Biochemist: This site on the addiction module toxin RelE mixes greasy side chains with amides and charges, so an antibody has to cover the hydrophobic parts without leaving buried polar groups unpaired. Our binder is an Fv, with residues numbered sequentially along each chain.

The target is: MRIYSKSTLIEFWKKNPKSEKQLRAFYSIIKNTEFKNSNEVIALFNTADVVKDGKIIFNICRNDFRLIVKFNYQKHAAFIRFIGTHKEYDKLNIESL

The starting design is: VH: QVQLVQSGAEVKKPGSSVKVSCKASGYTFSDYEISWVRQAPGQGLEYLGIINILFESTNYNEKFKGRVTITADKSTSTAYMELSSLRSEDTAVYYCARGTNGRTKRSGAMGVWGQGTMVTVSS VL: DVVMTQSPLSLPVTLGQPASISCRSSQSLVYSDGKSLLYWFQQRPGQSPRRLIYEASNRDSGVPDRFSGSGSGTDFTLKISRVEAEDVGVYYCMQSLKGRQTFGQGTKLEIK

The two are predicted to dock like this:
């Protein structure tokens, strides 16, 4: 999948260094894997949560951070919609991302 | 040789907690997920939850959400399952099983099991 | 949640005879590559479960070829062509499509 964007992840882990290793691994996995639907993503990431509109929520560094990715399977693209703390996540309207 | 070795049997009183360990060897620990499953005497298999070792993120069976906590220690290649507020119906054999990971095929789902840990809850 | 239903729950079999165990899921288990994420396990008395079949029809290494899995979508079958004494135990199907594994009730295979 083409992933947009690595810079969003880099900016986050510079401010949150404990996330770097996990976010680098996440980026590498998504970049090097083709997914055809959400079931394929969950088959590789059994702890992720599927929500509406092609969005999938990943927990990073145990429960410290939330990563929301919107997948467009037909365009072979993954879009980073949100990366932040669980407190920042609790204030989101996920449907608007 | 890929192995999952669990901690020994435990006898617990109602209302207490138990923490079962699952030590992995023979493979790269952070490349796989670890599932936890239990089996009450004479009963079938029941999924408790799963941990992605790399992210340390978890997913729990809703029936046990709030009572079960799954963790891992990467430095010792060990996963843990803790069940709180124990009741007599929690008497079971508890298993860990190696799942799939984000880098391997789905053929890994529960292909390797621990030996089981008997947890007895009695007053 | 995906509900897994096994039939029969008790299966007495004469040595050397075939055995067949059915598993039905409440939802399709078909993955995007056409394979079904359905798994079969054997649990001998006093032992941990052992995986026999992955993705509906693939035997694990070291599993005798008298064991075979078939089916797709929602209906699956485990067959033992000729039952041996060591086959006594409980057999479970499991799905792993949505990351939350659910098991059938189990089928207890016994020698008559």
């Amino acid at each position: 999948m083409r992933i947009y964007s690595k810079s969003t992840l880099i900016e986050f882990w510079k401010k949150n260094p404990k996330s770097e290793k996990q976010l680098r691994a996440f980026y590498s996995i998504i970049k090097n894997t083709e997914f055809k639907n959400s079931n394929e993503v969950i088959a590789l990431f059994n702890t992720a949560d599927v929500v509406k509109d092609g969005k999938i929520i990943f927990n990073i560094c145990r429960n410290d951070f939330r990563l929301i990715v919107k997948f467009n399977y037909q365009k072979h693209a993954a879009f980073i919609r949100f990366i932040g703390t669980h407190k920042e996540y609790d204030k989101l309207n996920i449907e608007s991302l | 040789q890929v192995q999952l070795v669990q901690s020994g049997a435990e006898v617990k009183k109602p209302g207490s907690s138990v923490k079962v360990s699952c030590k992995a060897s023979g493979y790269t620990f952070s490349d796989y997920e670890i599932s936890w499953v239990r089996q009450a005497p004479g009963q079938g298999l029941e999924y408790l939850g799963i941990i992605n070792i790399l992210f340390e993120s978890t997913n729990y069976n809703e029936k046990f959400k709030g009572r079960v906590t799954i963790t891992a220690d990467k430095s010792t290649s060990t996963a843990y399952m803790e069940l709180s507020s124990l009741r007599s119906e929690d008497t079971a054999v508890y298993y860990c099983a190696r799942g799939t990971n984000g880098r391997t095929k789905r053929s890994g789902a529960m292909g390797v099991w621990g030996q089981g840990t008997m947890v007895t809850v009695s007053s | 949640d995906v509900v897994m239903t096994q039939s029969p729950l008790s299966l007495p079999v004469t040595l050397g005879q075939p055995a067949s165990i059915s598993c039905r899921s409440s939802q399709s288990l078909v993955y995007s590559d056409g394979k079904s994420l359905l798994y079969w396990f054997q649990q001998r008395p006093g032992q941990s479960p052992r995986r026999l079949i992955y993705e509906a029809s693939n035997r694990d290494s070291g599993v005798p070829d008298r064991f075979s899995g078939s089916g797709s979508g929602t209906d699956f079958t485990l067959k033992i062509s000729r039952v041996e004494a060591e086959d006594v135990g409980v057999y479970y199907c499991m799905q792993s499509l949505k990351g939350r594994q659910t098991f059938g009730q189990g089928t207890k295979l016994e020698i008559k």

Structural biologist: Every structure and outcome here is computed, and none comes from a measurement. At the start, CDR-H2 lies against RelE around Phe45 and Arg62, while CDR-L1 meets it near Glu40. Each trial makes a mutation in the incumbent, the best design so far, and is compared with it.

Biochemist: What happens with VH Arg103 to Ile?

Structural biologist: This CDR-H3 arginine only grazes target Ala25 and Ile29. The mutation ranks lower, and the starting design stays. The variant cannot be placed reliably on RelE, and those faint contacts don't explain why.

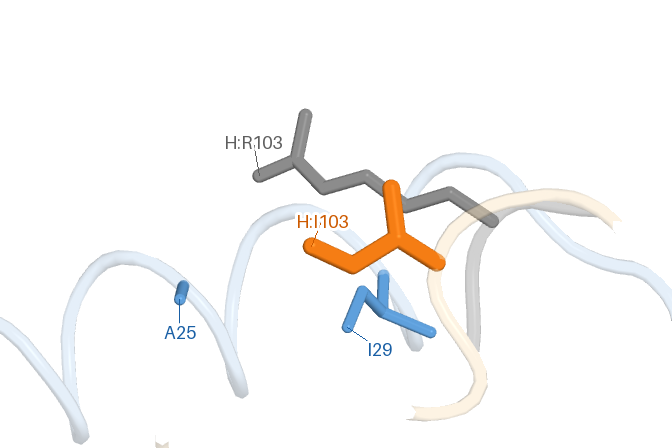
VH Arg103 to Ile near target Ala25 and Ile29, with the old side chain gray, the new one orange and target residues blue. These views use one predicted model apiece and draw its polar contacts as dashes; the text follows the consensus of the predictions, so the two can differ.

Biochemist: And its neighbour, VH Gly102 to Leu?

Structural biologist: The glycine just reaches target Ile29 and Leu44. Leucine is expected to enhance affinity and joins the incumbent. It too only brushes those residues, but elsewhere VH Asn52 now rests on target Thr47, and VL Lys98 hydrogen-bonds to target Asn39. A hydrophobic side chain plausibly suits this greasy patch, or it may steady the loop.

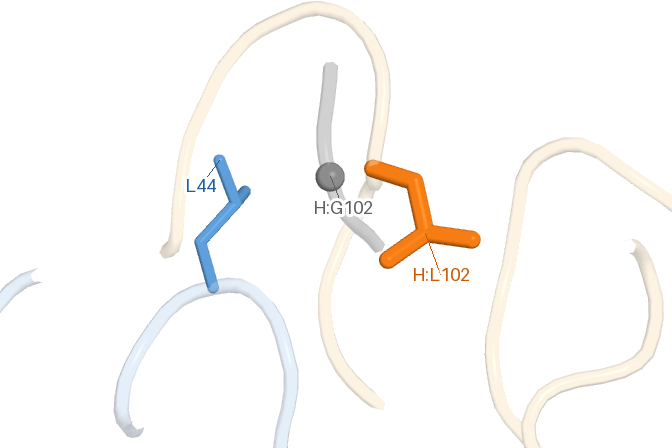
VH Gly102 to Leu beside target Leu44.

Biochemist: What about VL Gly99 to His?

Structural biologist: In CDR-L3, this glycine lies in light contact with target Ile42 and Asn46. Histidine ranks far worse and is dropped. No dependable binding geometry emerges; perhaps there is no room for a ring, or the loop needs glycine's backbone freedom.

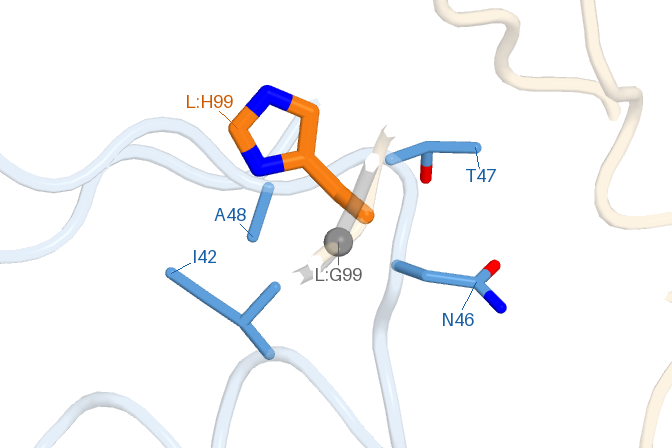
VL Gly99 to His with target Ile42, Asn46, Thr47 and Ala48.

Biochemist: How does VH Glu56 to Gln fare?

Structural biologist: This CDR-H2 glutamate lies against target Arg62 and forms a salt bridge with it. The mutation is predicted to be harmless but no improvement, so glutamate stays. Glutamine keeps the packing without the bridge, and the bond from VL Lys98 to target Asn39 goes. The charge therefore seems dispensable.

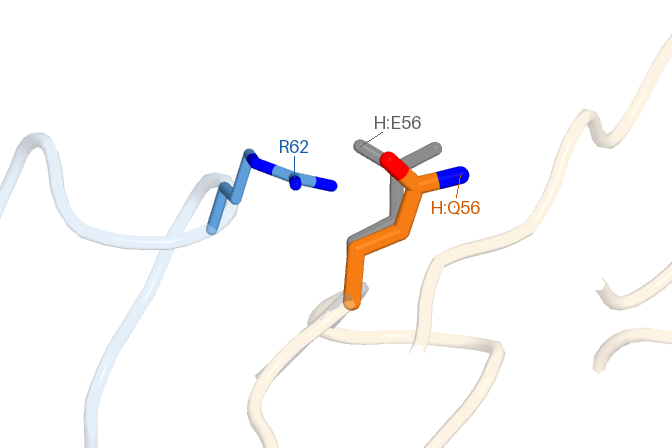
VH Glu56 to Gln beside target Arg62.

Biochemist: What does VH Ile50 to Arg do?

Structural biologist: The isoleucine, in CDR-H2, sits against target Asn46. With arginine the design ranks far lower, and the incumbent stands. The variant's placement is uncertain, but a long, charged side chain may crowd the spot where VH Glu33 hydrogen-bonds to that asparagine.

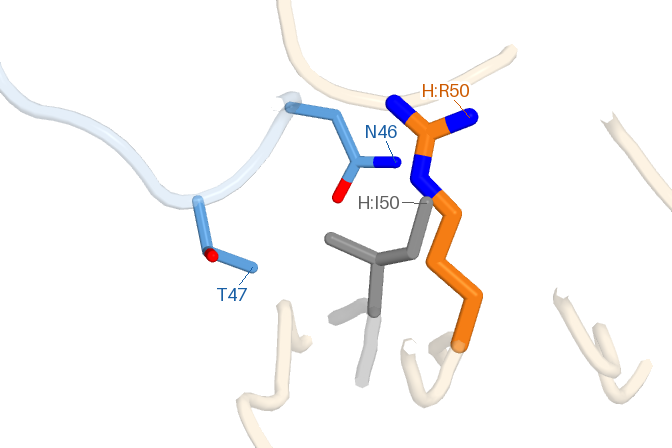
VH Ile50 to Arg near target Asn46 and Thr47.

Biochemist: And VL Ser32 to Gly, in CDR-L1?

Structural biologist: The serine touches target Lys36 and hydrogen-bonds to target Glu40 through both backbone and side chain. The modelled interaction gets stronger, and glycine is carried forward. It only skims target Asn37 and Glu40, but VL Asp33 gains packing and a salt bridge with target Lys36. VL Tyr31 also settles against target Asn39 as VL Lys98 leaves it. Glycine probably lets the loop adjust so that its neighbours fit better, outweighing the lost bonds.

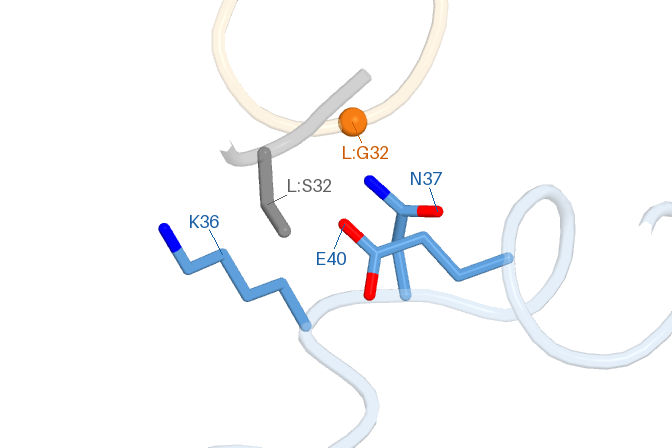
VL Ser32 to Gly with target Lys36, Asn37 and Glu40.

Biochemist: What comes of VL Asp33 to Glu?

Structural biologist: The aspartate has that packing and salt bridge with target Lys36. Glutamate ranks higher, giving a new incumbent. Both contacts persist, and VL Leu37 now meets target Ala43. The extra methylene may let the charges pair while the loop sits more comfortably.

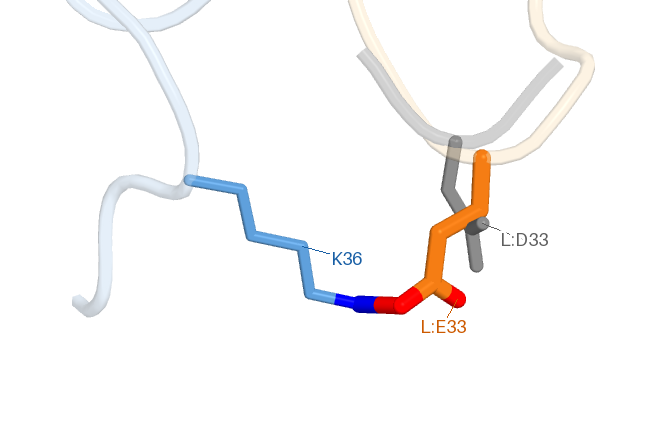
VL Asp33 to Glu beside target Lys36.

Biochemist: How about VH Glu56 to Asp?

Structural biologist: The glutamate still lies along target Arg62, paired with its charge. Aspartate is expected to reduce affinity greatly and is not kept. It touches the arginine but makes no salt bridge. Glutamine also loses the bridge, at no evident cost, so the likelier problem is the shorter side chain, perhaps holding a charge where it cannot pair.

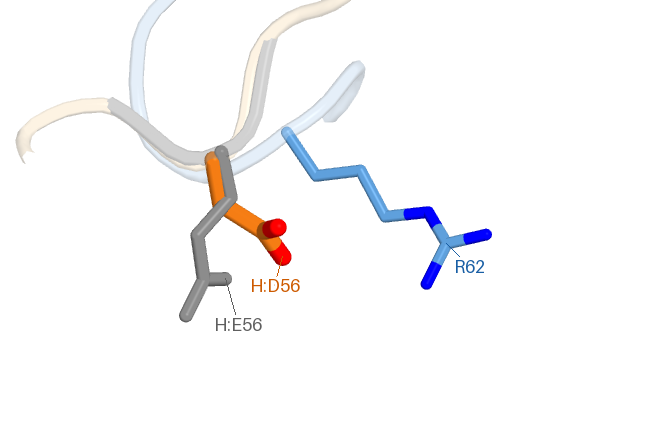
VH Glu56 to Asp beside target Arg62.

Biochemist: What is the result for VH Thr100 to Trp?

Structural biologist: This CDR-H3 threonine hydrogen-bonds to target Asn46 in the starting design, but in the incumbent it merely brushes target Leu44. Tryptophan ranks worse, so threonine remains. The ring does press against Leu44, so the contacts alone don't explain the drop; its bulk may strain the loop.

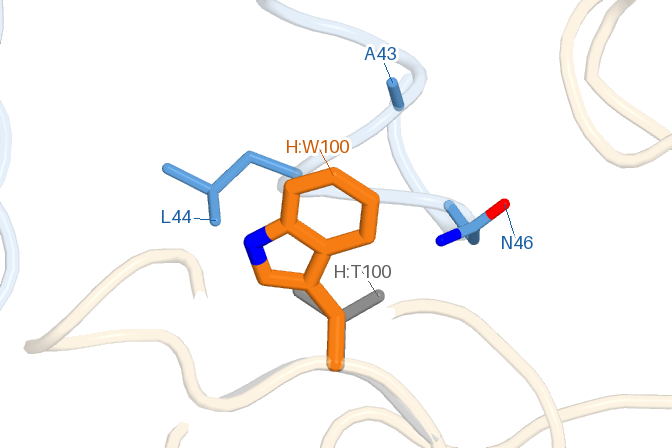
VH Thr100 to Trp near target Ala43, Leu44 and Asn46.

Biochemist: And VH Phe55 to Val?

Structural biologist: This CDR-H2 ring nestles among target Gln22, Phe26, Phe45 and Ile60, while its backbone hydrogen-bonds to the backbone of target Cys61 and Arg62. The modelled interaction gets much weaker, and valine is rejected. It retains only Phe26, Ile60 and the Cys61 bond. VH Glu56 picks up contacts with target Gln22 and Cys61, but VH Leu54 and VH Asn59 lose their hydrogen bonds to target Gln22 and Asn46, respectively. Valine seems too small to fill the pocket.

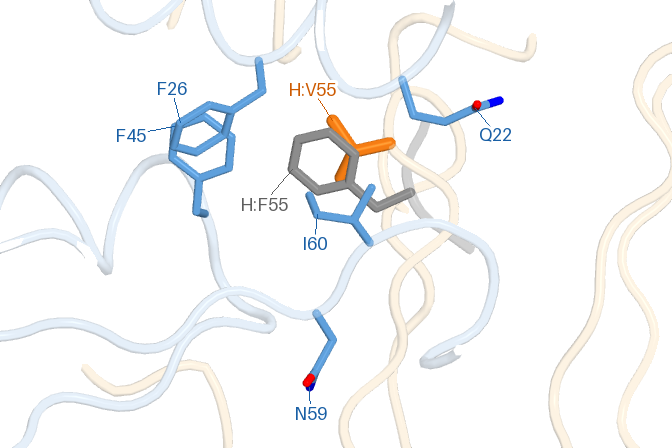
VH Phe55 to Val among target Gln22, Phe26, Phe45, Asn59 and Ile60.

Biochemist: What about VH Phe55 to Asn?

Structural biologist: The same ring is replaced, in the same largely hydrophobic pocket. This mutation is predicted to be very harmful, and phenylalanine stays. There is no trustworthy pose to inspect, but taken with valine, the result suggests that the pocket needs a large nonpolar side chain.

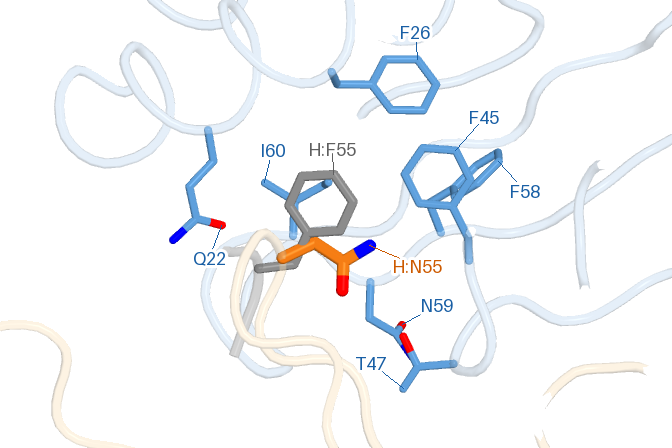
VH Phe55 to Asn, laid onto the earlier design's pose, among target residues including Gln22, Phe26, Phe45 and Ile60.

Biochemist: How does VH Thr58 to Phe compare?

Structural biologist: The threonine, also in CDR-H2, makes only glancing contact with target Thr47. Phenylalanine ranks far lower and is set aside. It reaches target Arg62 and Asn63, and VH Glu56 gains a backbone bond to Arg62, but VH Asn52 comes away from target Thr47. The ring may shift a loop that already fits well.

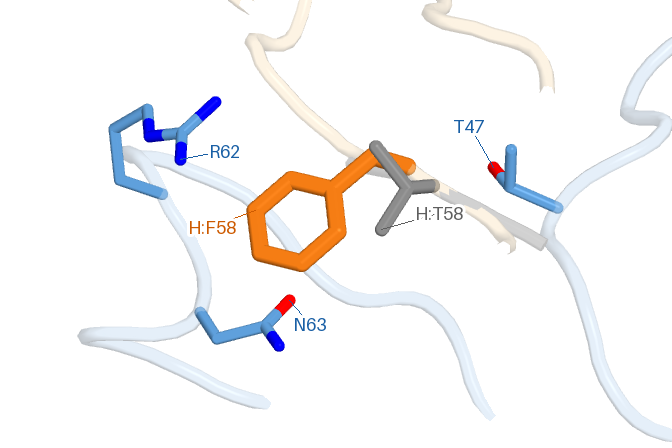
VH Thr58 to Phe with target Thr47, Arg62 and Asn63.

Biochemist: What happens with VH Thr100 to Leu?

Structural biologist: Again the threonine has just its slight contact with target Leu44. Leucine ranks far worse, leaving the incumbent unchanged. It rests on Leu44, and VH Phe55 adds contacts with target Ala25 and Ile29. However, VH Glu33 loses its bond to the backbone of target Asn46, VH Asn52 leaves target Thr47, and VL Tyr31 leaves target Asn39. As with tryptophan, a larger, greasier residue seems to cost more than its packing returns.

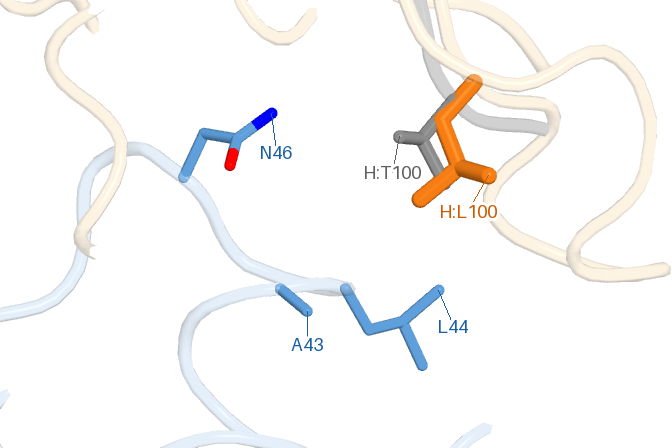
VH Thr100 to Leu near target Ala43, Leu44 and Asn46.

Biochemist: And VH Leu54 to Val?

Structural biologist: This CDR-H2 leucine leans on target Ala25, and its backbone hydrogen-bonds to target Gln22. Predicted affinity is about the same, so leucine is retained. Valine keeps the backbone bond and gives up the Ala25 contact, which apparently contributes little.

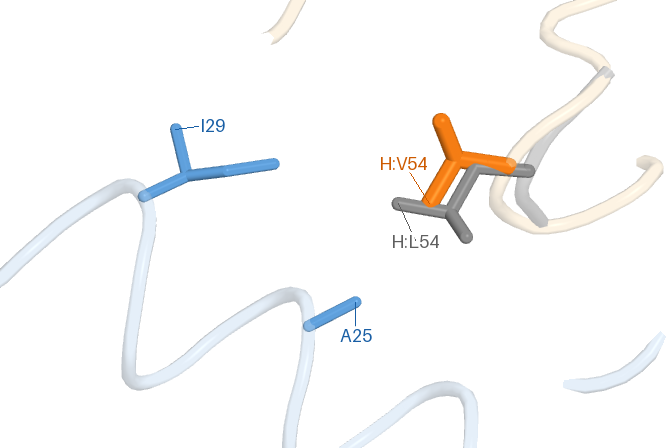
VH Leu54 to Val near target Ala25 and Ile29.

Biochemist: What does VH Ser57 to Gly do?

Structural biologist: The serine, in the same loop, hydrogen-bonds to target Thr47 and sits against target Asn59. Glycine is expected to reduce affinity sharply and is not adopted. It hardly reaches either residue. Although VH Phe55 gains contact with target Ile29, VH Asn59 loses its bond to the backbone of target Asn46, and VL Glu33 its packing against target Lys36. Serine probably both anchors the loop and limits its motion.

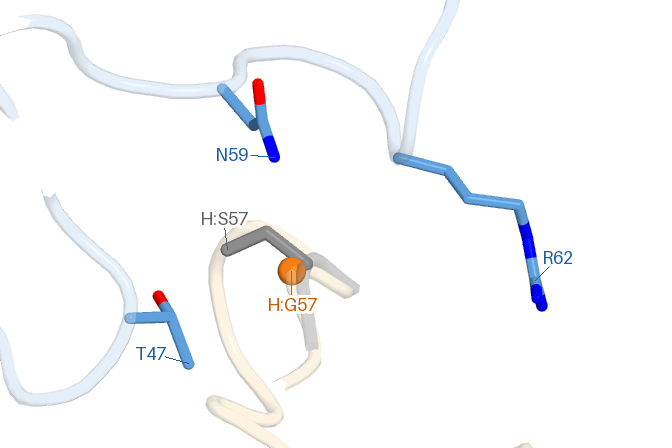
VH Ser57 to Gly with target Thr47, Asn59 and Arg62.

Biochemist: Which design is best overall?

Structural biologist: The one combining VH Gly102 to Leu, VL Ser32 to Gly and VL Asp33 to Glu. It ranks far better than the start, and its interface is predicted with confidence. In that model VH Leu102 lies against target Leu44 and Phe45, and VH Lys105 against target Thr33 and Leu44.

Its sequence is: VH: QVQLVQSGAEVKKPGSSVKVSCKASGYTFSDYEISWVRQAPGQGLEYLGIINILFESTNYNEKFKGRVTITADKSTSTAYMELSSLRSEDTAVYYCARGTNLRTKRSGAMGVWGQGTMVTVSS VL: DVVMTQSPLSLPVTLGQPASISCRSSQSLVYGEGKSLLYWFQQRPGQSPRRLIYEASNRDSGVPDRFSGSGSGTDFTLKISRVEAEDVGVYYCMQSLKGRQTFGQGTKLEIK

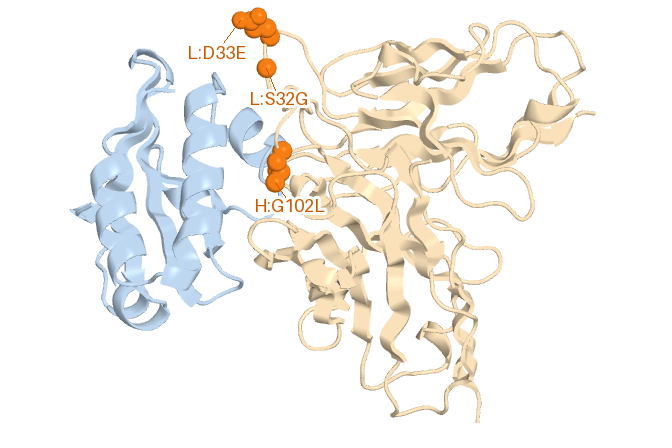
The whole final complex, with RelE pale blue, the binder pale orange and side chains that differ from the start as orange spheres.

Biochemist: So what does this target want from a binder?

Structural biologist: The predictions favor an interface built around CDR-H2. That means a large hydrophobic ring at VH 55 for the pocket lined by target Phe26, Phe45 and Ile60, and a small hydrogen-bonding side chain at VH 57 for target Thr47. At VH 56, beside target Arg62, the length of glutamate or glutamine appears to matter more than charge, while VH 54 accepts leucine or valine.

Around that core, they favor VH Glu33 and Ile50 against target Asn46, leucine at VH 102 by target Leu44, and a flexible glycine at VL 32 followed by a glutamate that pairs with target Lys36. They also favor keeping VH Arg103 over isoleucine, for unclear reasons. They disfavor arginine at VH 50 and added bulk at VH 58, VH 100 or VL 99, where a small residue with little target contact does not necessarily mark a space worth filling.